# Substitutions in a nanobody directed at a DUF4258 domain-containing protein

The target was a small DUF4258 domain-containing protein. Its site combined a strand and adjoining loop with helices bearing hydrophobic and acidic side chains.

Target sequence: MLEEIKSAVLNGRINITDHADEELAYDGILDEDLFHSVLYGEIIEEYPDDKPFPSCLVYGIDQKGRHIHSVWAYSDEHKIAIVITGYIPDPNRWIDHRRRIKC

Starting nanobody (VHH): QVQLVESGGGLVQAGGSLRLSCAASGFTSRTWAMAWFRRAPGKEREFVAAILWRSGATFYTDSVKGRFTISRDHAKNTVSLQMNSLRPEDTAVYYCAARAIDRTTKRSIVYWGQGTRVTVSA

Backbone model:
């Protein structure tokens, strides 16, 4: 999935949901920042039961050195990557930006 | 409206070099990258190189790595593609592209130039 998402980004086949656009704006993440983080990113969680498409959580670092989480789906039929949400991970909820903190 | 005008194409022998240029105007705040694509006869348009507009980070398709260099000039609003060690398989119409996100639909918009022909003879 990640390689298809990266290819879609480079080819300009991206759809940002209204929710993702609001979340990214709240954390001051520009389009370029998000896309940089994904192009050098890695999948840290998968959500195979997400609708209408399976999705994944990508961790990456933007050009400013910020740690960014983004949730992406991929439509194989249309070859389009969809940004479901994006944010700066809370260090109180994540270990090394990659693993959820358990109780 | 984003407008893109390519220049610099031509005929060159294998092993030679060309530098393509693309003059851009009308960028929005959601324009995030410039890119070069190419279309060889009988084939689909393929990605060649991209540069993130603010940061300058670059990306290349594998077949051109080490031979092509994309760069940008903010002052002139231009993007360039330096093509070295050209091969006959690099023969194509090269297109400048701008990548943006539409503020209303939140979908990708790709703005295309008219293309410039590069022919590499054996």
């Amino acid at each position: 999935m990640l390689e298809e998402i990266k290819s879609a980004v480079l080819n300009g086949r991206i759809n940002i949901t209204d929710h993702a656009d609001e979340e990214l704006a709240y954390d001051g993440i520009l389009d370029e920042d998000l896309f940089h983080s994904v192009l050098y990113g890695e999948i840290i969680e998968e959500y195979p039961d997400d609708k209408p498409f399976p999705s994944c959580l990508v961790y990456g670092i933007d050009q400013k050195g910020r740690h960014i989480h983004s949730v992406w789906a991929y439509s194989d039929e249309h070859k389009i990557a969809i940004v479901i949400t994006g944010y700066i991970p809370d260090p109180n909820r994540w270990i090394d930006h990659r693993r959820r903190i358990k109780c | 409206q984003v407008q893109l005008v390519e220049s610099g194409g031509g005929l060159v022998q294998a092993g030679g070099s060309l530098r393509l240029s693309c003059a851009a105007s009308g960028f929005t705040s959601r324009t995030w990258a410039m890119a070069w694509f190419r279309r060889a006869p009988g084939k689909e348009r393929e990605f060649v190189a991209a540069i993130l507009w603010r940061s300058g980070a670059t990306f290349y398709t594998d077949s051109v790595k080490g031979r092509f260099t994309i760069s940008r000039d903010h002052a002139k609003n231009t993007v360039s593609l330096q093509m070295n060690s050209l091969r006959p398989e690099d023969t194509a119409v090269y297109y400048c592209a701008a990548r943006a996100i539409d503020r209303t639909t939140k979908r990708s918009i790709v703005y295309w130039g008219q293309g410039t022909r590069v022919t590499v003879s054996a």

All structures and changes in binding were computed, and none was tested experimentally. Residues were numbered sequentially along each chain, not by an antibody scheme. Every substitution was in the nanobody, and each mutant was built on, and compared with, the best design so far.

## 1. p.Arg99Leu

Arg99 in CDR3 hydrogen-bonded to the backbone of target Leu10 and lay against Asn11 and Gly12. Leucine was predicted to weaken binding. No reliable pose emerged, but leucine's side chain cannot donate that bond, a loss that may have gone uncompensated here.

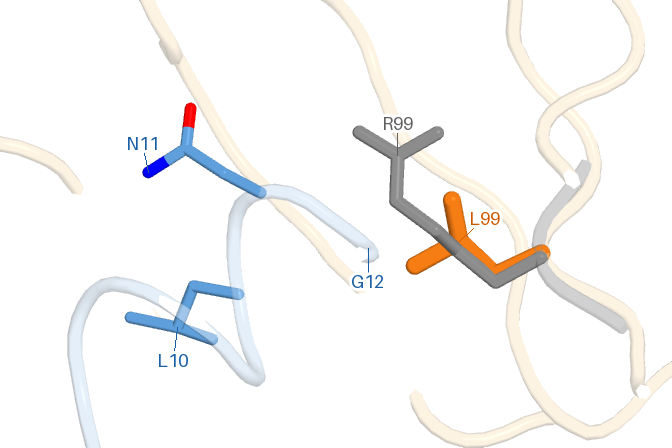
Superposed view of p.Arg99Leu (old side chain gray, new orange) with target Leu10, Asn11 and Gly12 (blue). The close-ups each come from a single predicted structure, whose polar contacts are dashed; the text counts only contacts that most of the models share.

## 2. p.Lys106Val

Lys106 in CDR3 paired backbones with target Ile16, packed against Ile16 and Asp21, and formed a salt bridge with Asp18. Predicted affinity decreased sharply. The complex was poorly defined; short, branched valine perhaps lacked the reach and polarity for this acidic patch.

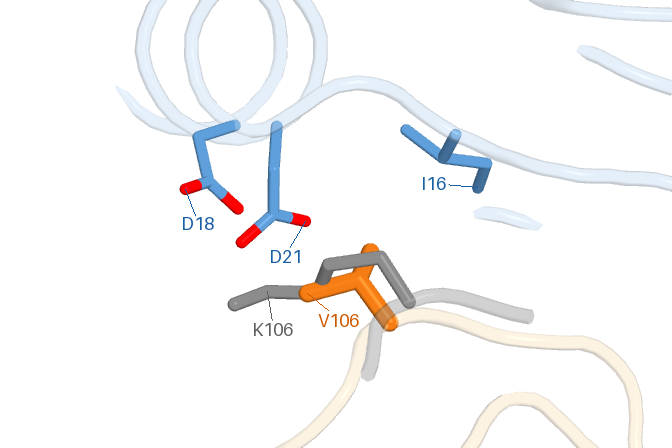
The p.Lys106Val substitution beside target Ile16, Asp18 and Asp21.

## 3. p.Ala57Leu/p.Val110Gln

Ala57 in CDR2 grazed target His36, as Val110 in CDR3 did target Asn11 and Gly12. The mutant was less likely to bind, by the model. Its placement was uncertain, and either larger side chain might have crowded the rim of the interface.

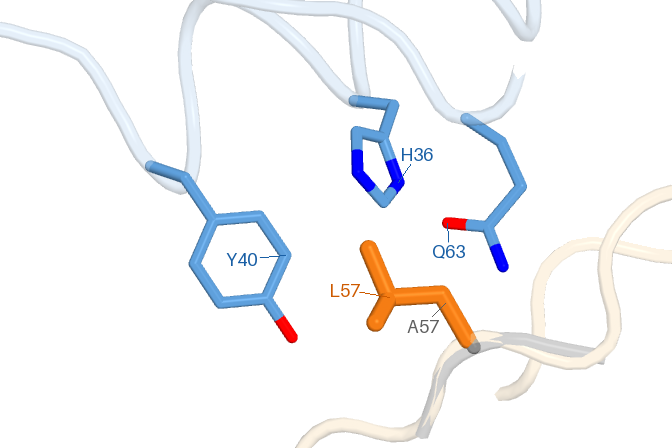
Superposed view of p.Ala57Leu with target His36, Tyr40 and Gln63.

## 4. p.Trp32Ile/p.Arg99Tyr

Trp32 in CDR1 rested against target Val9, Ile14, Glu32 and Phe35, while Arg99 bonded to the target's Leu10 backbone. The pair was predicted to weaken binding greatly. Without a dependable structure, lost aromatic packing and a lost hydrogen bond both remained possible causes.

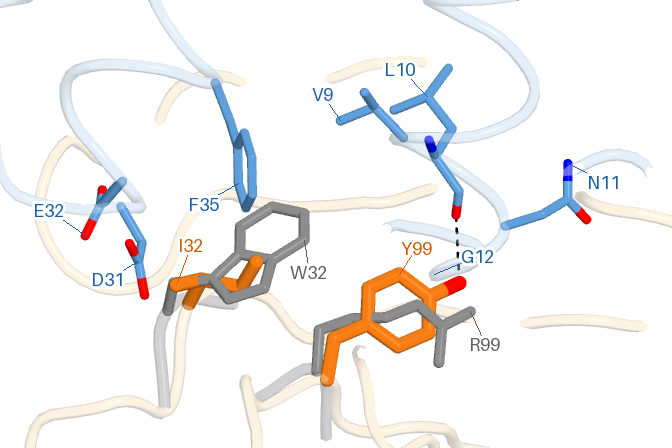
The p.Trp32Ile/p.Arg99Tyr pair near target Val9, Leu10, Glu32 and Phe35.

## 5. p.Arg30Ser

Arg30 in CDR1 formed salt bridges with target Asp21 and Asp31. With serine, predicted affinity decreased. Ser30 made no persistent contact, and binder Arg54 left target Leu30. Binder Arg103 gained a salt bridge to target Asp31, which may have partly compensated.

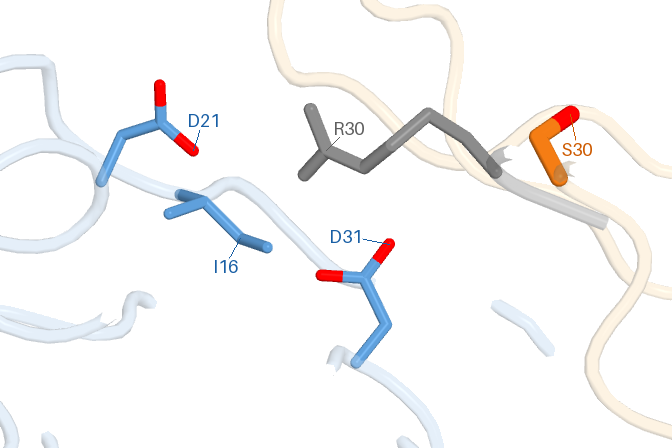
The p.Arg30Ser substitution with target Ile16, Asp21 and Asp31.

## 6. p.Ala50Val/p.Lys106Gln

Ala50 in CDR2 had no stable contact, whereas Lys106 engaged target Ile16, Asp18 and Asp21. Binding was predicted to weaken. Val50 only brushed target Leu10, and binder Arg54 lost target Leu30. Gln106 kept the backbone pairing and packing without the salt bridge, suggesting that a long polar chain could partly replace lysine, although neither substitution was isolated.

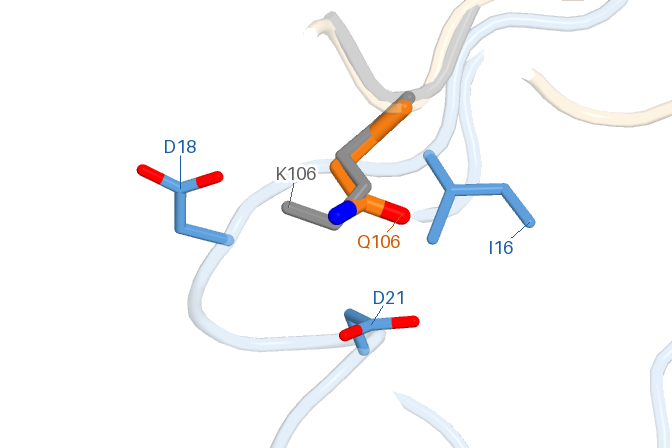
The p.Lys106Gln substitution beside target Ile16, Asp18 and Asp21.

## 7. p.Lys106His

Histidine replaced the same lysine, beside target Ile16, Asp18 and Asp21. By the model, this mutant was far less likely to bind. No trustworthy pose resulted; a rigid, mostly neutral ring probably mimicked the flexible lysine poorly.

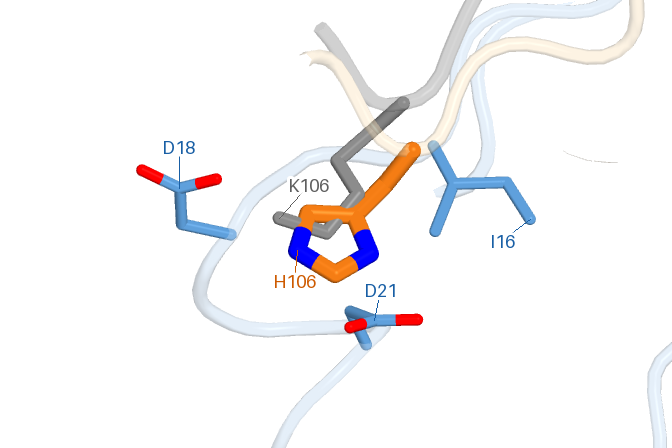
Superposed view of p.Lys106His with target Ile16, Asp18 and Asp21.

## 8. p.Arg54Tyr/p.Ser55Leu

Both CDR2 residues hydrogen-bonded through their backbones to target Glu32, and Ser55 added a side-chain bond. They also touched target Leu30 and Gln63, respectively. Predicted affinity decreased. The geometry was unresolved, but losing the serine hydroxyl or adding bulk could have disturbed the hold on the glutamate.

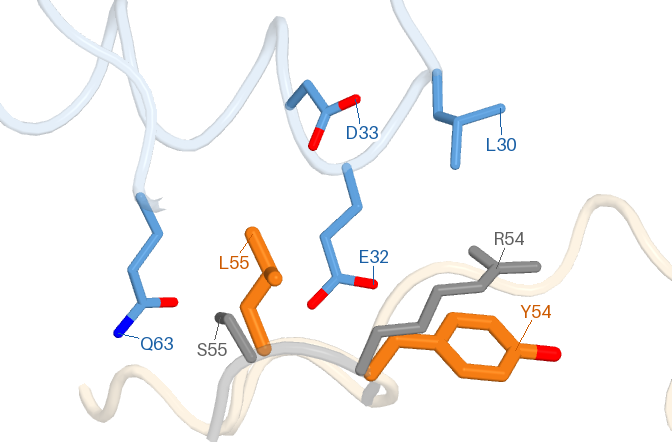
The p.Arg54Tyr/p.Ser55Leu pair near target Leu30, Glu32, Asp33 and Gln63.

## 9. p.Trp32Arg

Arginine replaced the tryptophan covering target Val9, Ile14, Glu32 and Phe35. A large decrease in predicted affinity followed. The nanobody could not be placed reliably, plausibly because a charge was costly to bury in this largely hydrophobic patch.

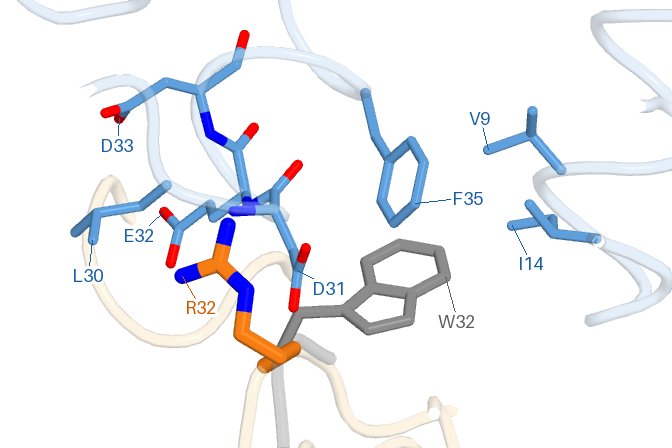
Superposed view of p.Trp32Arg with target Val9, Ile14, Glu32 and Phe35.

## 10. p.Arg30Asn

The arginine bridging target Asp21 and Asp31 became asparagine. This was predicted to weaken binding markedly, and no convincing complex emerged. Lost charge and reach probably contributed, but the contacts did not explain why asparagine fared worse than serine.

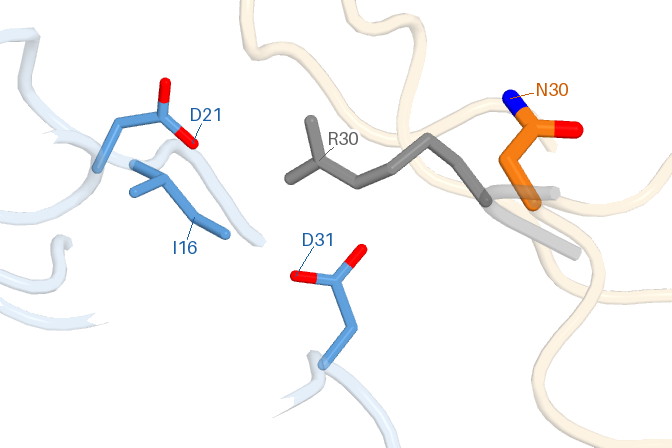
The p.Arg30Asn substitution with target Ile16, Asp21 and Asp31.

## 11. p.Ser108Gln

Ser108 in CDR3 paired backbones with target Ile14, while its hydroxyl bonded to the target backbone at Gly12 and Ile14. Glutamine made binding much less likely, by the model. The pose was uncertain; so close an approach probably left little room for a longer side chain.

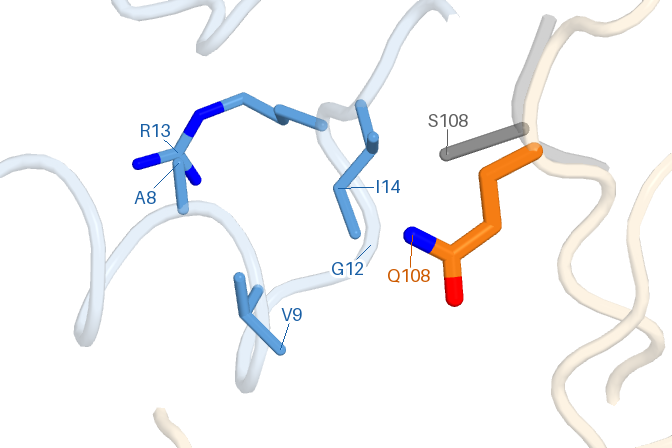
The p.Ser108Gln substitution near target Gly12, Arg13 and Ile14.

## 12. p.Trp32Met

Methionine took the place of Trp32, which contacted target Val9, Ile14, Glu32 and Phe35. Predicted affinity decreased steeply, leaving the starting nanobody as the best design so far. Although no pose was dependable, the result suggested that hydrophobicity alone was insufficient here.

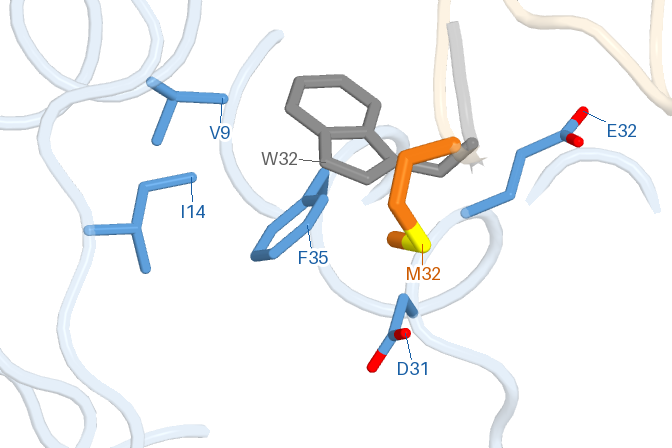
Superposed view of p.Trp32Met with target Val9, Ile14, Glu32 and Phe35.

## 13. p.Trp32Tyr/p.Arg99Leu

This mutant altered Trp32, on the patch around target Val9 and Phe35, and Arg99, beside target Leu10, Asn11 and Gly12. It was predicted to strengthen binding greatly, and both substitutions were carried forward.

Tyr32 still packed against target Phe35 and now hydrogen-bonded to the Val9 backbone. Leu99 lay against target Leu10, and binder Arg107 gained contact with target Asn15. Because p.Arg99Leu alone had been unfavorable, tyrosine appeared to make the difference, perhaps by combining an aromatic ring with a well-placed hydroxyl. Whether it needed Leu99 was not tested.

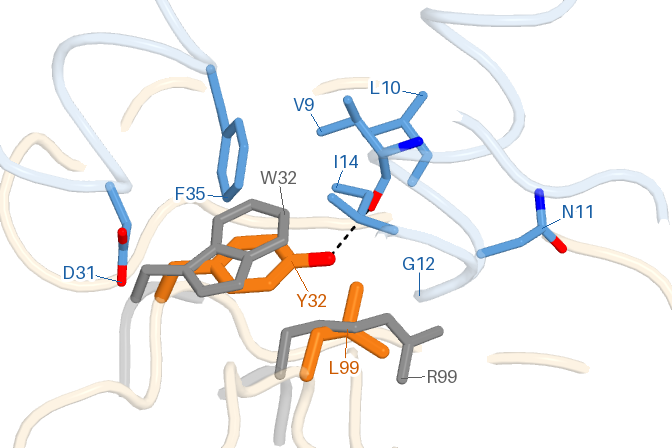
The p.Trp32Tyr/p.Arg99Leu pair near target Val9, Leu10, Ile14 and Phe35.

## 14. p.Ile101Asn

Ile101 in CDR3 touched target Ile14, Ile16, Asp31 and Phe35. Predicted affinity was essentially unchanged, and isoleucine was retained. Asn101 stayed against target Phe35 and hydrogen-bonded to Asp31, which apparently offset the lost packing.

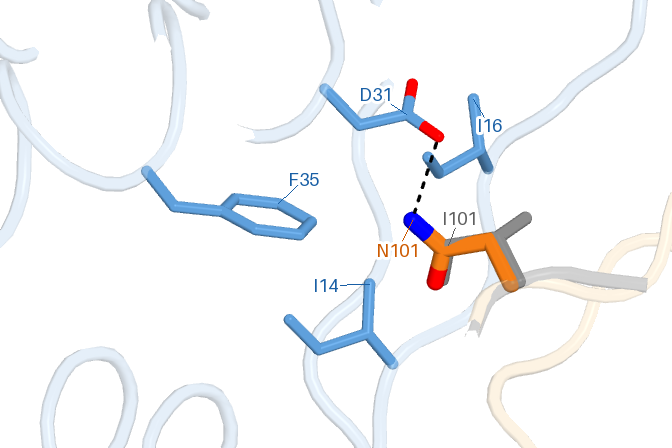
The p.Ile101Asn substitution among target Ile14, Ile16, Asp31 and Phe35.

## 15. p.Arg30Ser

Serine again replaced the arginine bridging target Asp21 and Asp31, now alongside binder Tyr32 and Leu99. The mutant was far less likely to bind, by the model. The nanobody docked differently, with Ser30 against target His19, suggesting that the salt bridges had helped set its orientation.

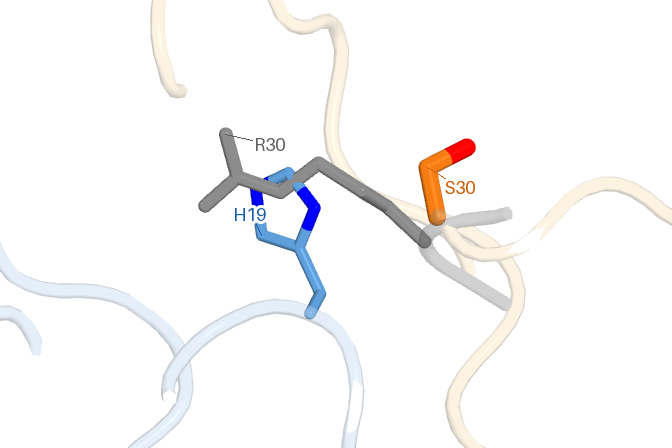
Superposed view of p.Arg30Ser with target His19.

## 16. p.Arg30His/p.Lys106Asn

Between them, Arg30 and Lys106 formed salt bridges with target Asp18, Asp21 and Asp31. Replacing both was predicted to weaken binding severely. In an altered pose, His30 touched target His19, while Asn106 met target Tyr47 and Val71 and hydrogen-bonded to Tyr87. Reduced charge complementarity was a likely cause, though the individual contributions could not be separated.

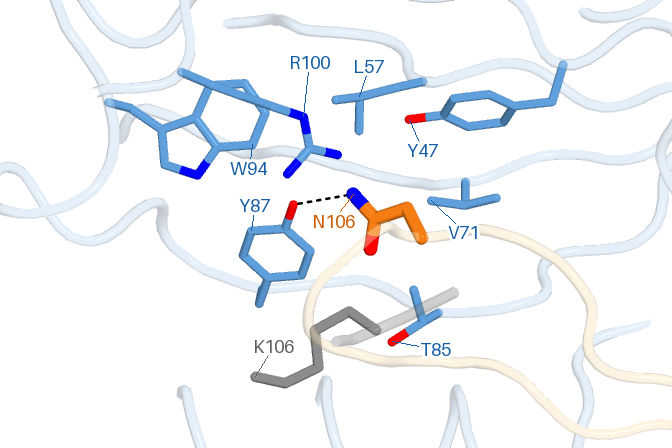
Superposed view of p.Lys106Asn with target Tyr47, Val71 and Tyr87.

## 17. p.Thr58Ile

Thr58 in CDR2 made only glancing contact with target Tyr40. Isoleucine decreased predicted affinity substantially and left the pose undetermined. So marginal a contact did not explain the effect.

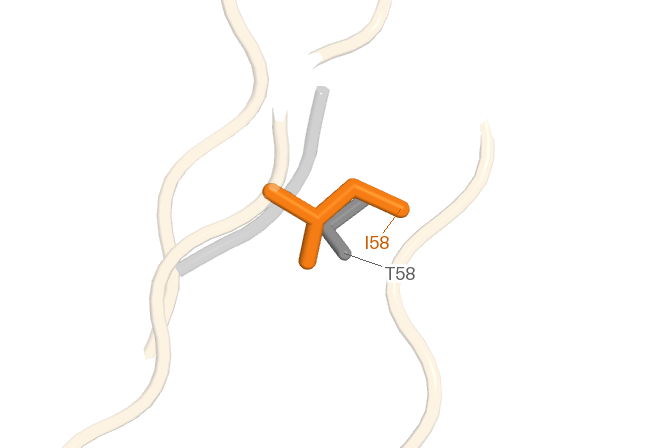
Superposed view of p.Thr58Ile, with no target residue near enough to be drawn.

## 18. p.Ser108Met

Ser108 lay against target Gly12 and Ile14 and hydrogen-bonded to the latter's backbone. Binding was predicted to weaken greatly. The nanobody shifted, bringing Met108 against target Asp50. Like glutamine, methionine was probably too long to fit beside the strand.

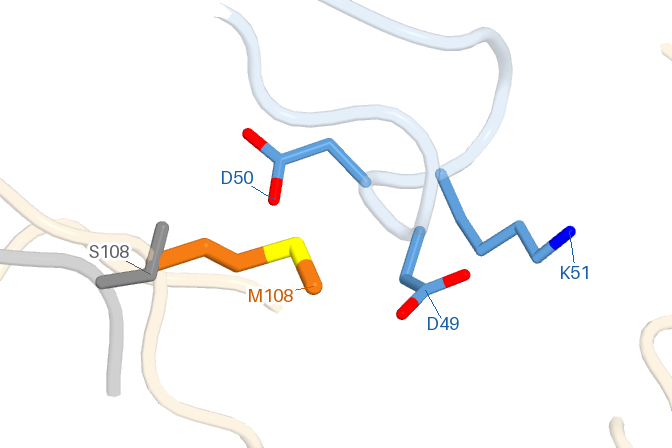
Superposed view of p.Ser108Met with target Asp49, Asp50 and Lys51.

## 19. p.Arg107Lys

Arg107 in CDR3 rested against target Asn15. Predicted affinity increased greatly, and the substitution was kept. Lys107 preserved that contact, while binder Lys106 lost its salt bridge to target Asp18. The slimmer lysine may have fitted more easily, but the contacts did not account for the gain.

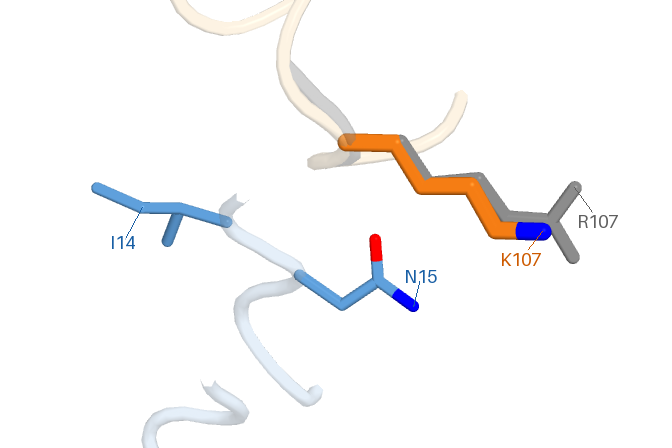
The p.Arg107Lys substitution beside target Ile14 and Asn15.

## The resulting design and the target's preferences

The best design overall was p.Trp32Tyr/p.Arg99Leu/p.Arg107Lys, with a confidently modelled interface and much higher predicted affinity than the starting nanobody.

Final sequence: QVQLVESGGGLVQAGGSLRLSCAASGFTSRTYAMAWFRRAPGKEREFVAAILWRSGATFYTDSVKGRFTISRDHAKNTVSLQMNSLRPEDTAVYYCAALAIDRTTKKSIVYWGQGTRVTVSA

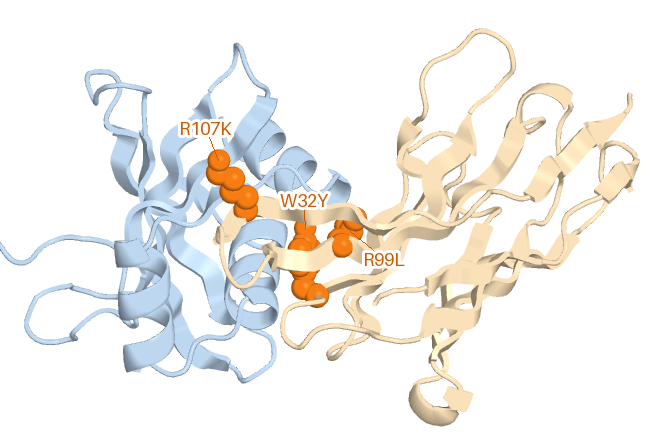
The final complex, with the target pale blue, the nanobody pale orange and the substituted side chains as orange spheres.

The predictions favored a CDR3 that paired backbones with target Ile14 and Ile16, with a small hydroxyl side chain at binder position 108 and lysines at 106 and 107. Length and flexibility may have mattered at 106, since its salt bridge proved dispensable. In CDR1, they favored Arg30 spanning target Asp21 and Asp31, and Tyr32, accompanied by Leu99 in CDR3, providing aromatic packing and a bond to the target backbone.

Binder Arg54 and Ser55 held target Glu32. Binder Phe47, Leu52 and Phe59 covered the helical surface around target Leu10 and Leu39, but were never varied. Position 101 accepted either isoleucine or asparagine. The predictions argued against removing the charge at 30, aliphatic or positive side chains at 32, isoleucine at 58, short or rigid residues at 106, and bulk at 108.